# Designing a minibinder for a rubrerythrin diiron-binding domain

A largely helical site that mixes oily and charged side chains poses a chemical problem: a binder must cover the oily patches without stranding charges away from water. Here the site belongs to a rubrerythrin diiron-binding domain-containing protein from the Cyanobacteria/Melainabacteria group. Every structure, and every verdict on whether an edit strengthens, weakens or maintains binding, is computed rather than measured.

Target: METLIEDVKLSIELEEKGHNFYTETAKKTNNPLAIATLKSLAERELIHIERIKEFYKNLTGEKKLASDWLKGVEVAPTKKALLKPIFISLKKNLDKRFETKEDINKAYEIAEGLERDSYSLYDKISKETDNDIAKKFYATLAAEEREHYAILDETLLYLNNPGEWFKRQERWIVEG

Starting binder: MTEEEEFEEYLAEIEKAFLERLNIDDPDDEDEIAELQKRARKLIRYLLRHGYFDFAVIVFIFFFR

Structure prediction before any mutation:
Amino acid sequence: METLIEDVKLSIELEEKGHNFYTETAKKTNNPLAIATLKSLAERELIHIERIKEFYKNLTGEKKLASDWLKGVEVAPTKKALLKPIFISLKKNLDKRFETKEDINKAYEIAEGLERDSYSLYDKISKETDNDIAKKFYATLAAEEREHYAILDETLLYLNNPGEWFKRQERWIVEG
Amino acid sequence: MTEEEEFEEYLAEIEKAFLERLNIDDPDDEDEIAELQKRARKLIRYLLRHGYFDFAVIVFIFFFR
Repeated sequence: METLIEDVKLSIELEEKGHNFYTETAKKTNNPLAIATLKSLAERELIHIERIKEFYKNLTGEKKLASDWLKGVEVAPTKKALLKPIFISLKKNLDKRFETKEDINKAYEIAEGLERDSYSLYDKISKETDNDIAKKFYATLAAEEREHYAILDETLLYLNNPGEWFKRQERWIVEG
Repeated sequence: MTEEEEFEEYLAEIEKAFLERLNIDDPDDEDEIAELQKRARKLIRYLLRHGYFDFAVIVFIFFFR
């Protein structure tokens, strides 16, 4: 119980750190895809903070969780929660006939590290706790953080080297 | 058809495919996903040919990653 409470508190701190980093980095970036991605990640971190704080209040006896609380967490897929807002943002700011290149390696490497740190903690909690709700909740969070890492990594590959990124995908582009 | 009309048709098709993909909750539904991916390949090719690279990348990630 005490170890879980401390790990849950650390979870909030990691999510707050991530949210602050994504928000501030989005202000410093001038590439529309990077801005949209970082802003969408920042919104996901706020949702995680809210959920983790609800769970923390339950652990301290302050709040009772609804019986279907976990169901609400488990049905927030990355395509809807993360990628849909990016799509909407880019559609509003569609840049016709312009290839965007930006060297943001340092910022995205830090972001990948943050997502990896969160994944490691959440995976640890999920595997080591004997609290059934925490096991499932943090397994879901860990899976989402892995997806966040994958999207950051794919976006970084594109942003650093658009030509090589498209070359990697080229075989089905040259159809017909 | 004008270039503007063609673009709007492709954008509408992307949005339609996007909404259909969002309604698939089970990632193991391979036949429905494969059909959407087939449609997305044509749309991505159009976007790349016309210089919409950032949009094409997000469409690719959405359907193939």

Edits always name binder residues. L33 and all residues numbered above 65 belong to the target.

## Round 1

How does L48R/F53P/F55I compare with the starting design?

Prediction: It is advantageous and is carried forward. In helix 2, R48 keeps the target's F166 but loses I173. In helix 3, P53 retains Y158 and F166 while releasing F98 and E99, and I55 retains F87 and L90 while releasing K91 and L94. Proline often suits a helix's start, but no single edit can be credited.

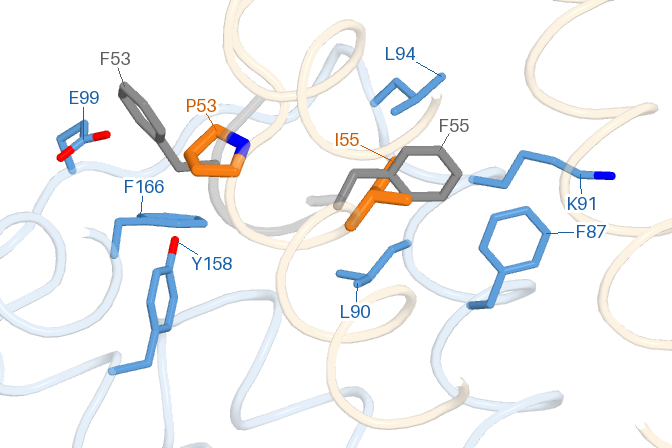
F55I and F53P near the target's F87, L90, Y158 and F166, with old side chains gray, new ones orange and target residues blue. Each close-up shows one of several predicted models, with close polar atoms joined by dashes; the text follows the consensus of the predictions, so the two can differ.

## Round 2

What does R48H/I58M/F62W do to the best design so far?

Prediction: The combination is severely damaging and is dropped. H48 still touches the target's F166, and W62 keeps K80 and L83, adding a backbone hydrogen bond to K79. In helix 3, M58 loses F87, so flexible methionine may fit this oily patch less well than isoleucine.

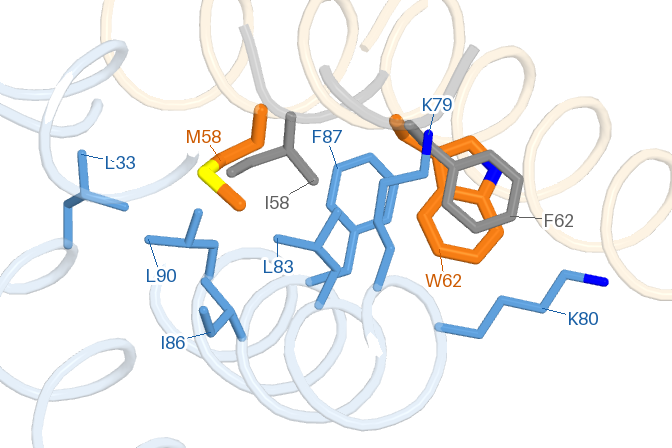
I58M and F62W near the target's K79, L83 and F87.

## Round 3

What follows from L11M/E15A/I44E?

Prediction: Binding is about unchanged, and the edits are not kept. In helix 1, M11 preserves contact with the target's F87 and K91, while A15 gives up F87 and the K91 salt bridge. E44 shifts from I173 to F166, and the binder's R48 gains a salt bridge to E170, possibly compensating.

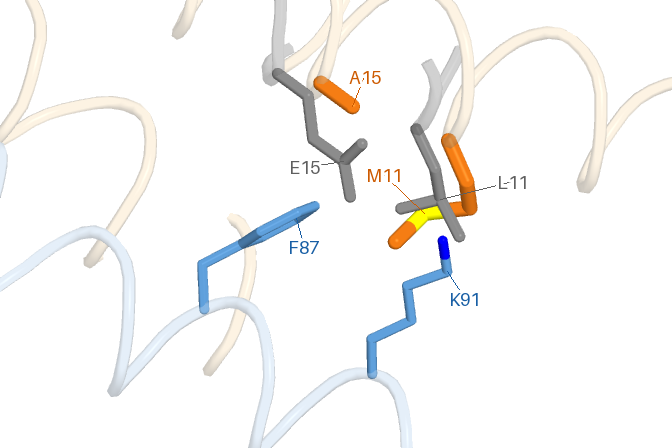
L11M and E15A beside the target's F87 and K91.

## Round 4

How does Y52F/I58R/I61L fare?

Prediction: It is highly damaging and is discarded. Previously, Y52 in the loop touched the target's L94, I58 met L33, L83, I86 and F87, and I61 met L83 and E154. The variant has no reliable modelled placement, so its contacts are unknown. Burying arginine's charge among oily residues is a plausible cause.

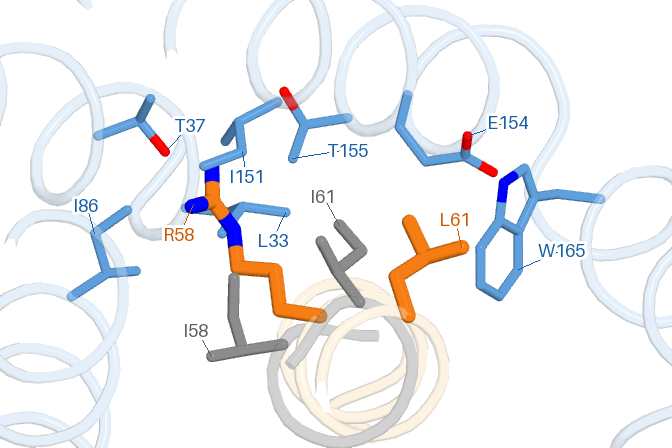
I58R and I61L, overlaid on the earlier design's pose, near the target's L33, I86 and E154.

## Round 5

What is the effect of F7L/F18L/R65Y?

Prediction: The set is tolerated without real gain and is not adopted. In helix 1, L7 only grazes the target's L94, while L18 still reaches F87. At the binder's tip, Y65 replaces the E154 salt bridge with hydrogen bonds to E154 and Q169, which may stand in for it.

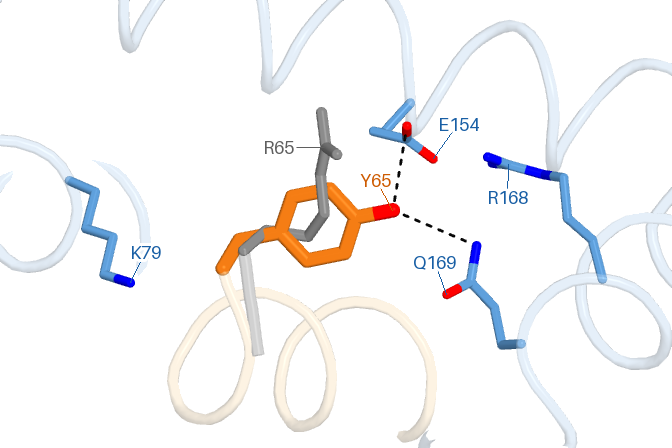
R65Y near the target's K79, E154 and Q169.

## Round 6

Where does R45M/R48Y/R65N leave the design?

Prediction: The damage is large, so the best design so far stands. M45 trades a hydrogen bond to the target's I173 backbone for packing against F166, E170 and I173, and Y48 stays on F166. Short N65 keeps its backbone bond to K79 but loses E154, perhaps a costly loss.

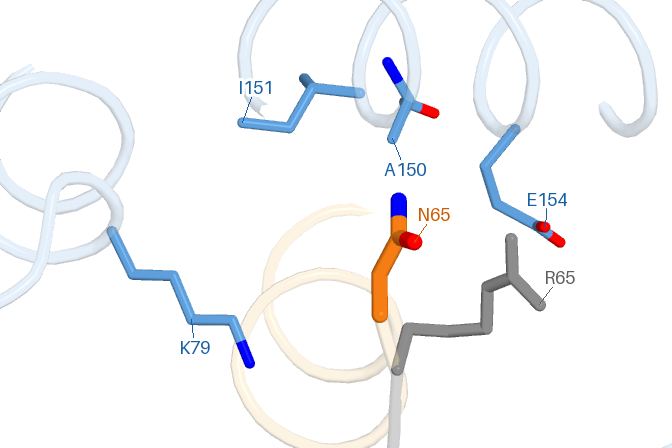
R65N near the target's K79 and E154.

## Round 7

What happens with I61L alone?

Prediction: This edit is advantageous and joins the best design so far. Leucine touches the target's L83 and E154 just as isoleucine did, so the contacts do not explain the gain. Its greater helix preference or different branching may help. The trouble in round 4 therefore probably lay with the accompanying edits.

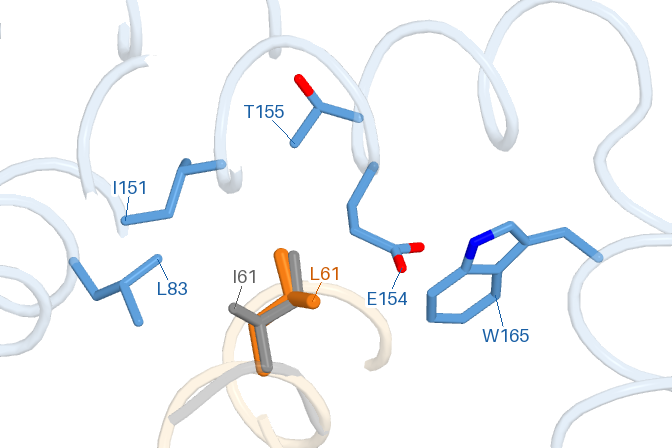
I61L near the target's L83, E154 and W165.

## Round 8

How does binding respond to Y52D/I58T/F60I?

Prediction: The edits are very damaging and are left behind. D52 exchanges packing on the target's L94 for a salt bridge to R97, and I60 exchanges W172 for F166. T58 loses L33 and brings a hydroxyl into oily surroundings, a likely penalty.

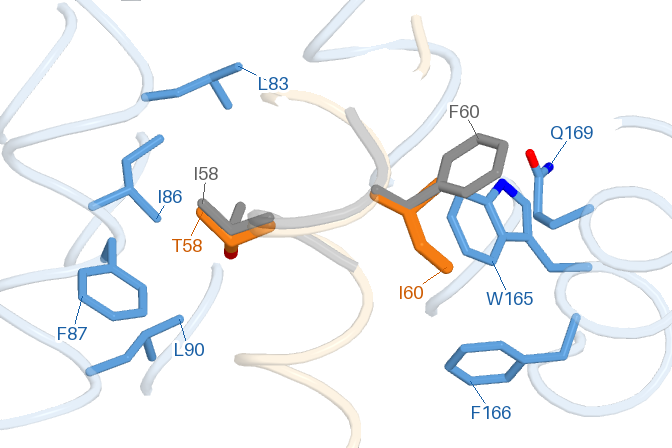
I58T and F60I near the target's I86, F87, W165 and Q169.

## Round 9

What comes of I55P/F60Y/L61V?

Prediction: This trio is damaging and is not retained. P55 keeps the target's F87 and L90, Y60 swaps W172 for E154, and V61 adds I151. The binder's V57 loses F166. A second proline and a valine might strain helix 3, though the contacts give no clear explanation.

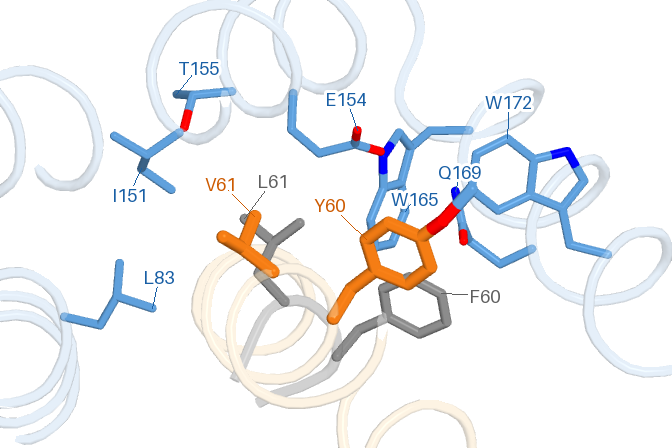
F60Y and L61V near the target's L83, I151, E154 and W165.

## Round 10

What does L61V/F64L/R65I bring?

Prediction: Heavy damage results, and the edits are set aside. V61 again adds the target's I151, but L64 loses W172. I65 merely brushes K79 and A150, giving up arginine's bonds to K79, E154 and Q169. The binder's D54 also loses Y158, suggesting that polar anchoring suffers at both ends of helix 3.

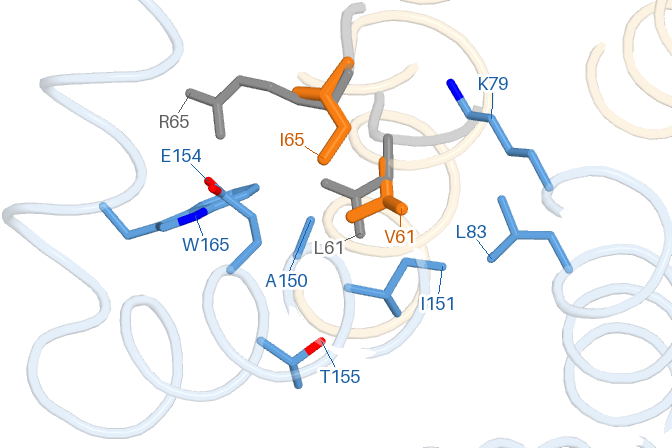
L61V and R65I near the target's K79, L83, I151 and E154.

## Round 11

How does R48F/V57I/I58V compare with the best design so far?

Prediction: It is damaging and is dropped. F48 gains packing on the target's I173 and V174 but forfeits the E170 salt bridge that arginine now makes. I57 loses F166, and the smaller V58 loses L33. Extra oily contact from helix 2 apparently cannot offset these losses.

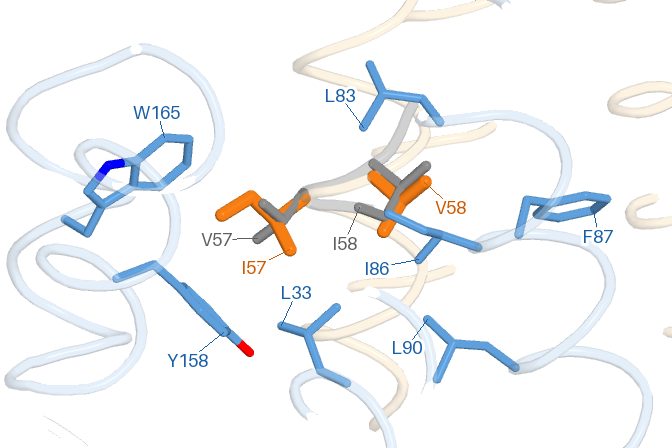
I58V and V57I near the target's L33, I86, Y158 and W165.

## Round 12

What does L19A do?

Prediction: The edit is tolerated, with little difference, and is not kept. L19 in helix 1 only skimmed the target's K84, and alanine makes no lasting contact, so there was probably little to lose.

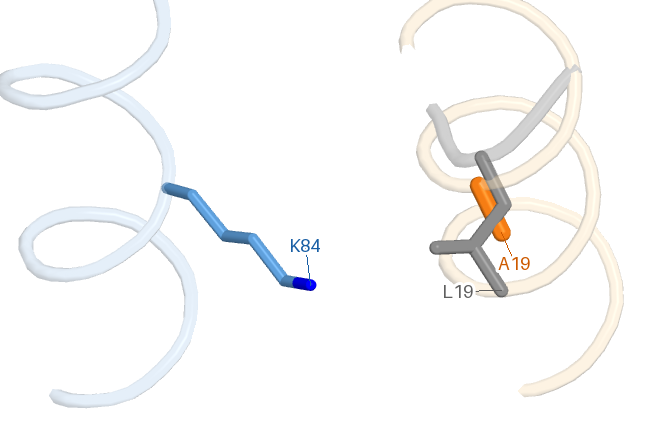
L19A near the target's K84.

## Round 13

And what about L11I?

Prediction: Binding stays about level, and L11 remains. Isoleucine covers the target's F87 and K91 as leucine did, and as methionine did in round 3. This position seems to accept several oily shapes.

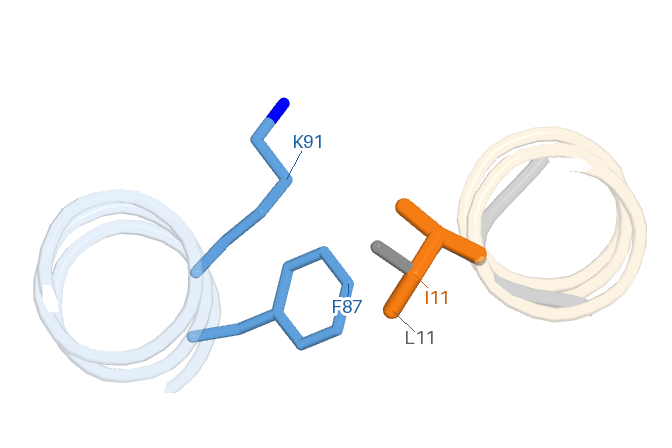
L11I beside the target's F87 and K91.

## Round 14

What results from R48K/I58L/R65S?

Prediction: These edits are strongly damaging and are discarded. K48 preserves both the packing on the target's F166 and the E170 salt bridge. L58 trades L83 for L90, while S65 loses E154 and Q169. Positions 58 and 65 are thus the likelier causes, though their effects cannot be separated.

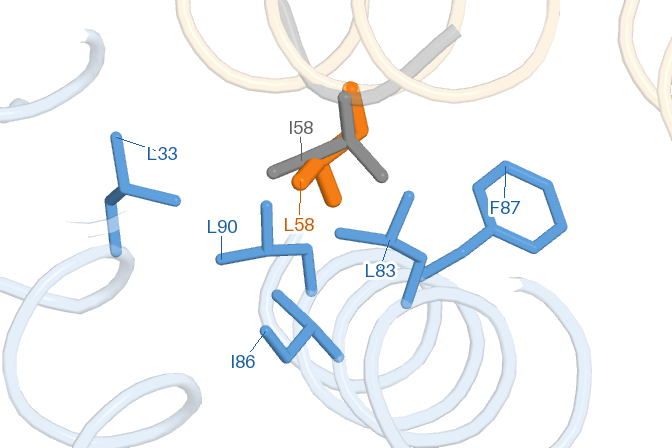
I58L among the target's L33, L83, I86, F87 and L90.

## Round 15

How does the design take L11D/L61F/R65Y?

Prediction: The change is severely damaging and is not adopted. Charged D11 loses the target's F87 and K91. Bulky F61 adds I151, T155 and W165, while Y65 packs on A150, I151 and E154 without the hydrogen bonds of round 5. The two rings may crowd each other, or the loss in helix 1 may dominate.

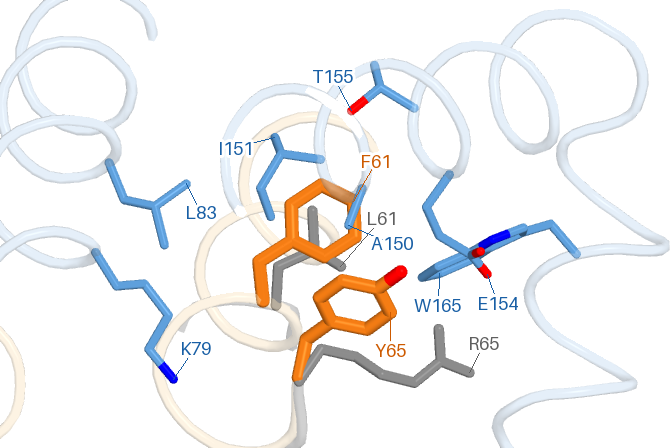
L61F and R65Y near the target's I151, E154, T155 and W165.

## Round 16

What does F18M/D54N/F60H do?

Prediction: The set is advantageous and is carried forward. M18 keeps the target's F87. N54 preserves packing on L33 and Y158 and both hydrogen bonds to Y158, while shedding a charge. H60 releases W172, keeps W165 and gains a hydrogen bond to Q169. Easier burial of neutral asparagine or the new bond could explain the gain, but neither is isolated.

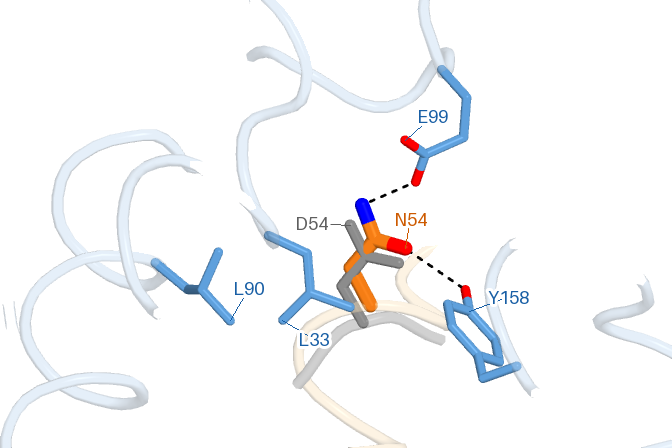
D54N near the target's L33, L90, E99 and Y158.

## The overall best design

The best design combines F18M/L48R/F53P/D54N/F55I/F60H/I61L. It is predicted to bind far better than the start, with a confidently modelled interface.

Final binder: MTEEEEFEEYLAEIEKAMLERLNIDDPDDEDEIAELQKRARKLIRYLRRHGYPNIAVIVHLFFFR

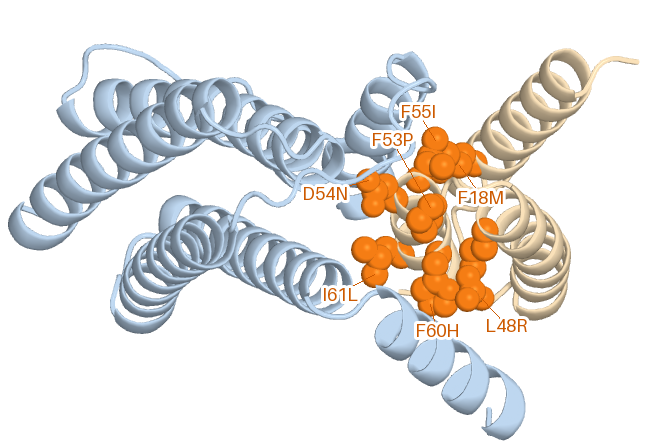
The whole final complex, with the target pale blue, the binder pale orange and side chains that differ from the start as orange spheres.

## What this target wants

The predictions favor an oily face on binder helix 3: I55 and I58 against the target's F87 and L90, V57 against Y158, W165 and F166, and L61 and F62 against L83. Leucine at 61 is the only gain traced to one edit. Every replacement of I58 came in a damaging set, although never alone.

Around that core, they favor compact P53 and polar side chains with partners: N54 with the target's Y158, H60 with Q169, and R48 with E170. Position 65 appears to need a long side chain that can make polar bonds. Its arginine pairs with E154 in earlier models and E147 in the final one. Helix 1 covers the target's F87 and K91 and seems more forgiving, accepting several oily residues at 11 and 18.

The predictions argue against charged or polar residues at 58, valine or phenylalanine at 61, short or purely oily residues at 65, and aspartate at 11, though each of these warnings rests on combined edits.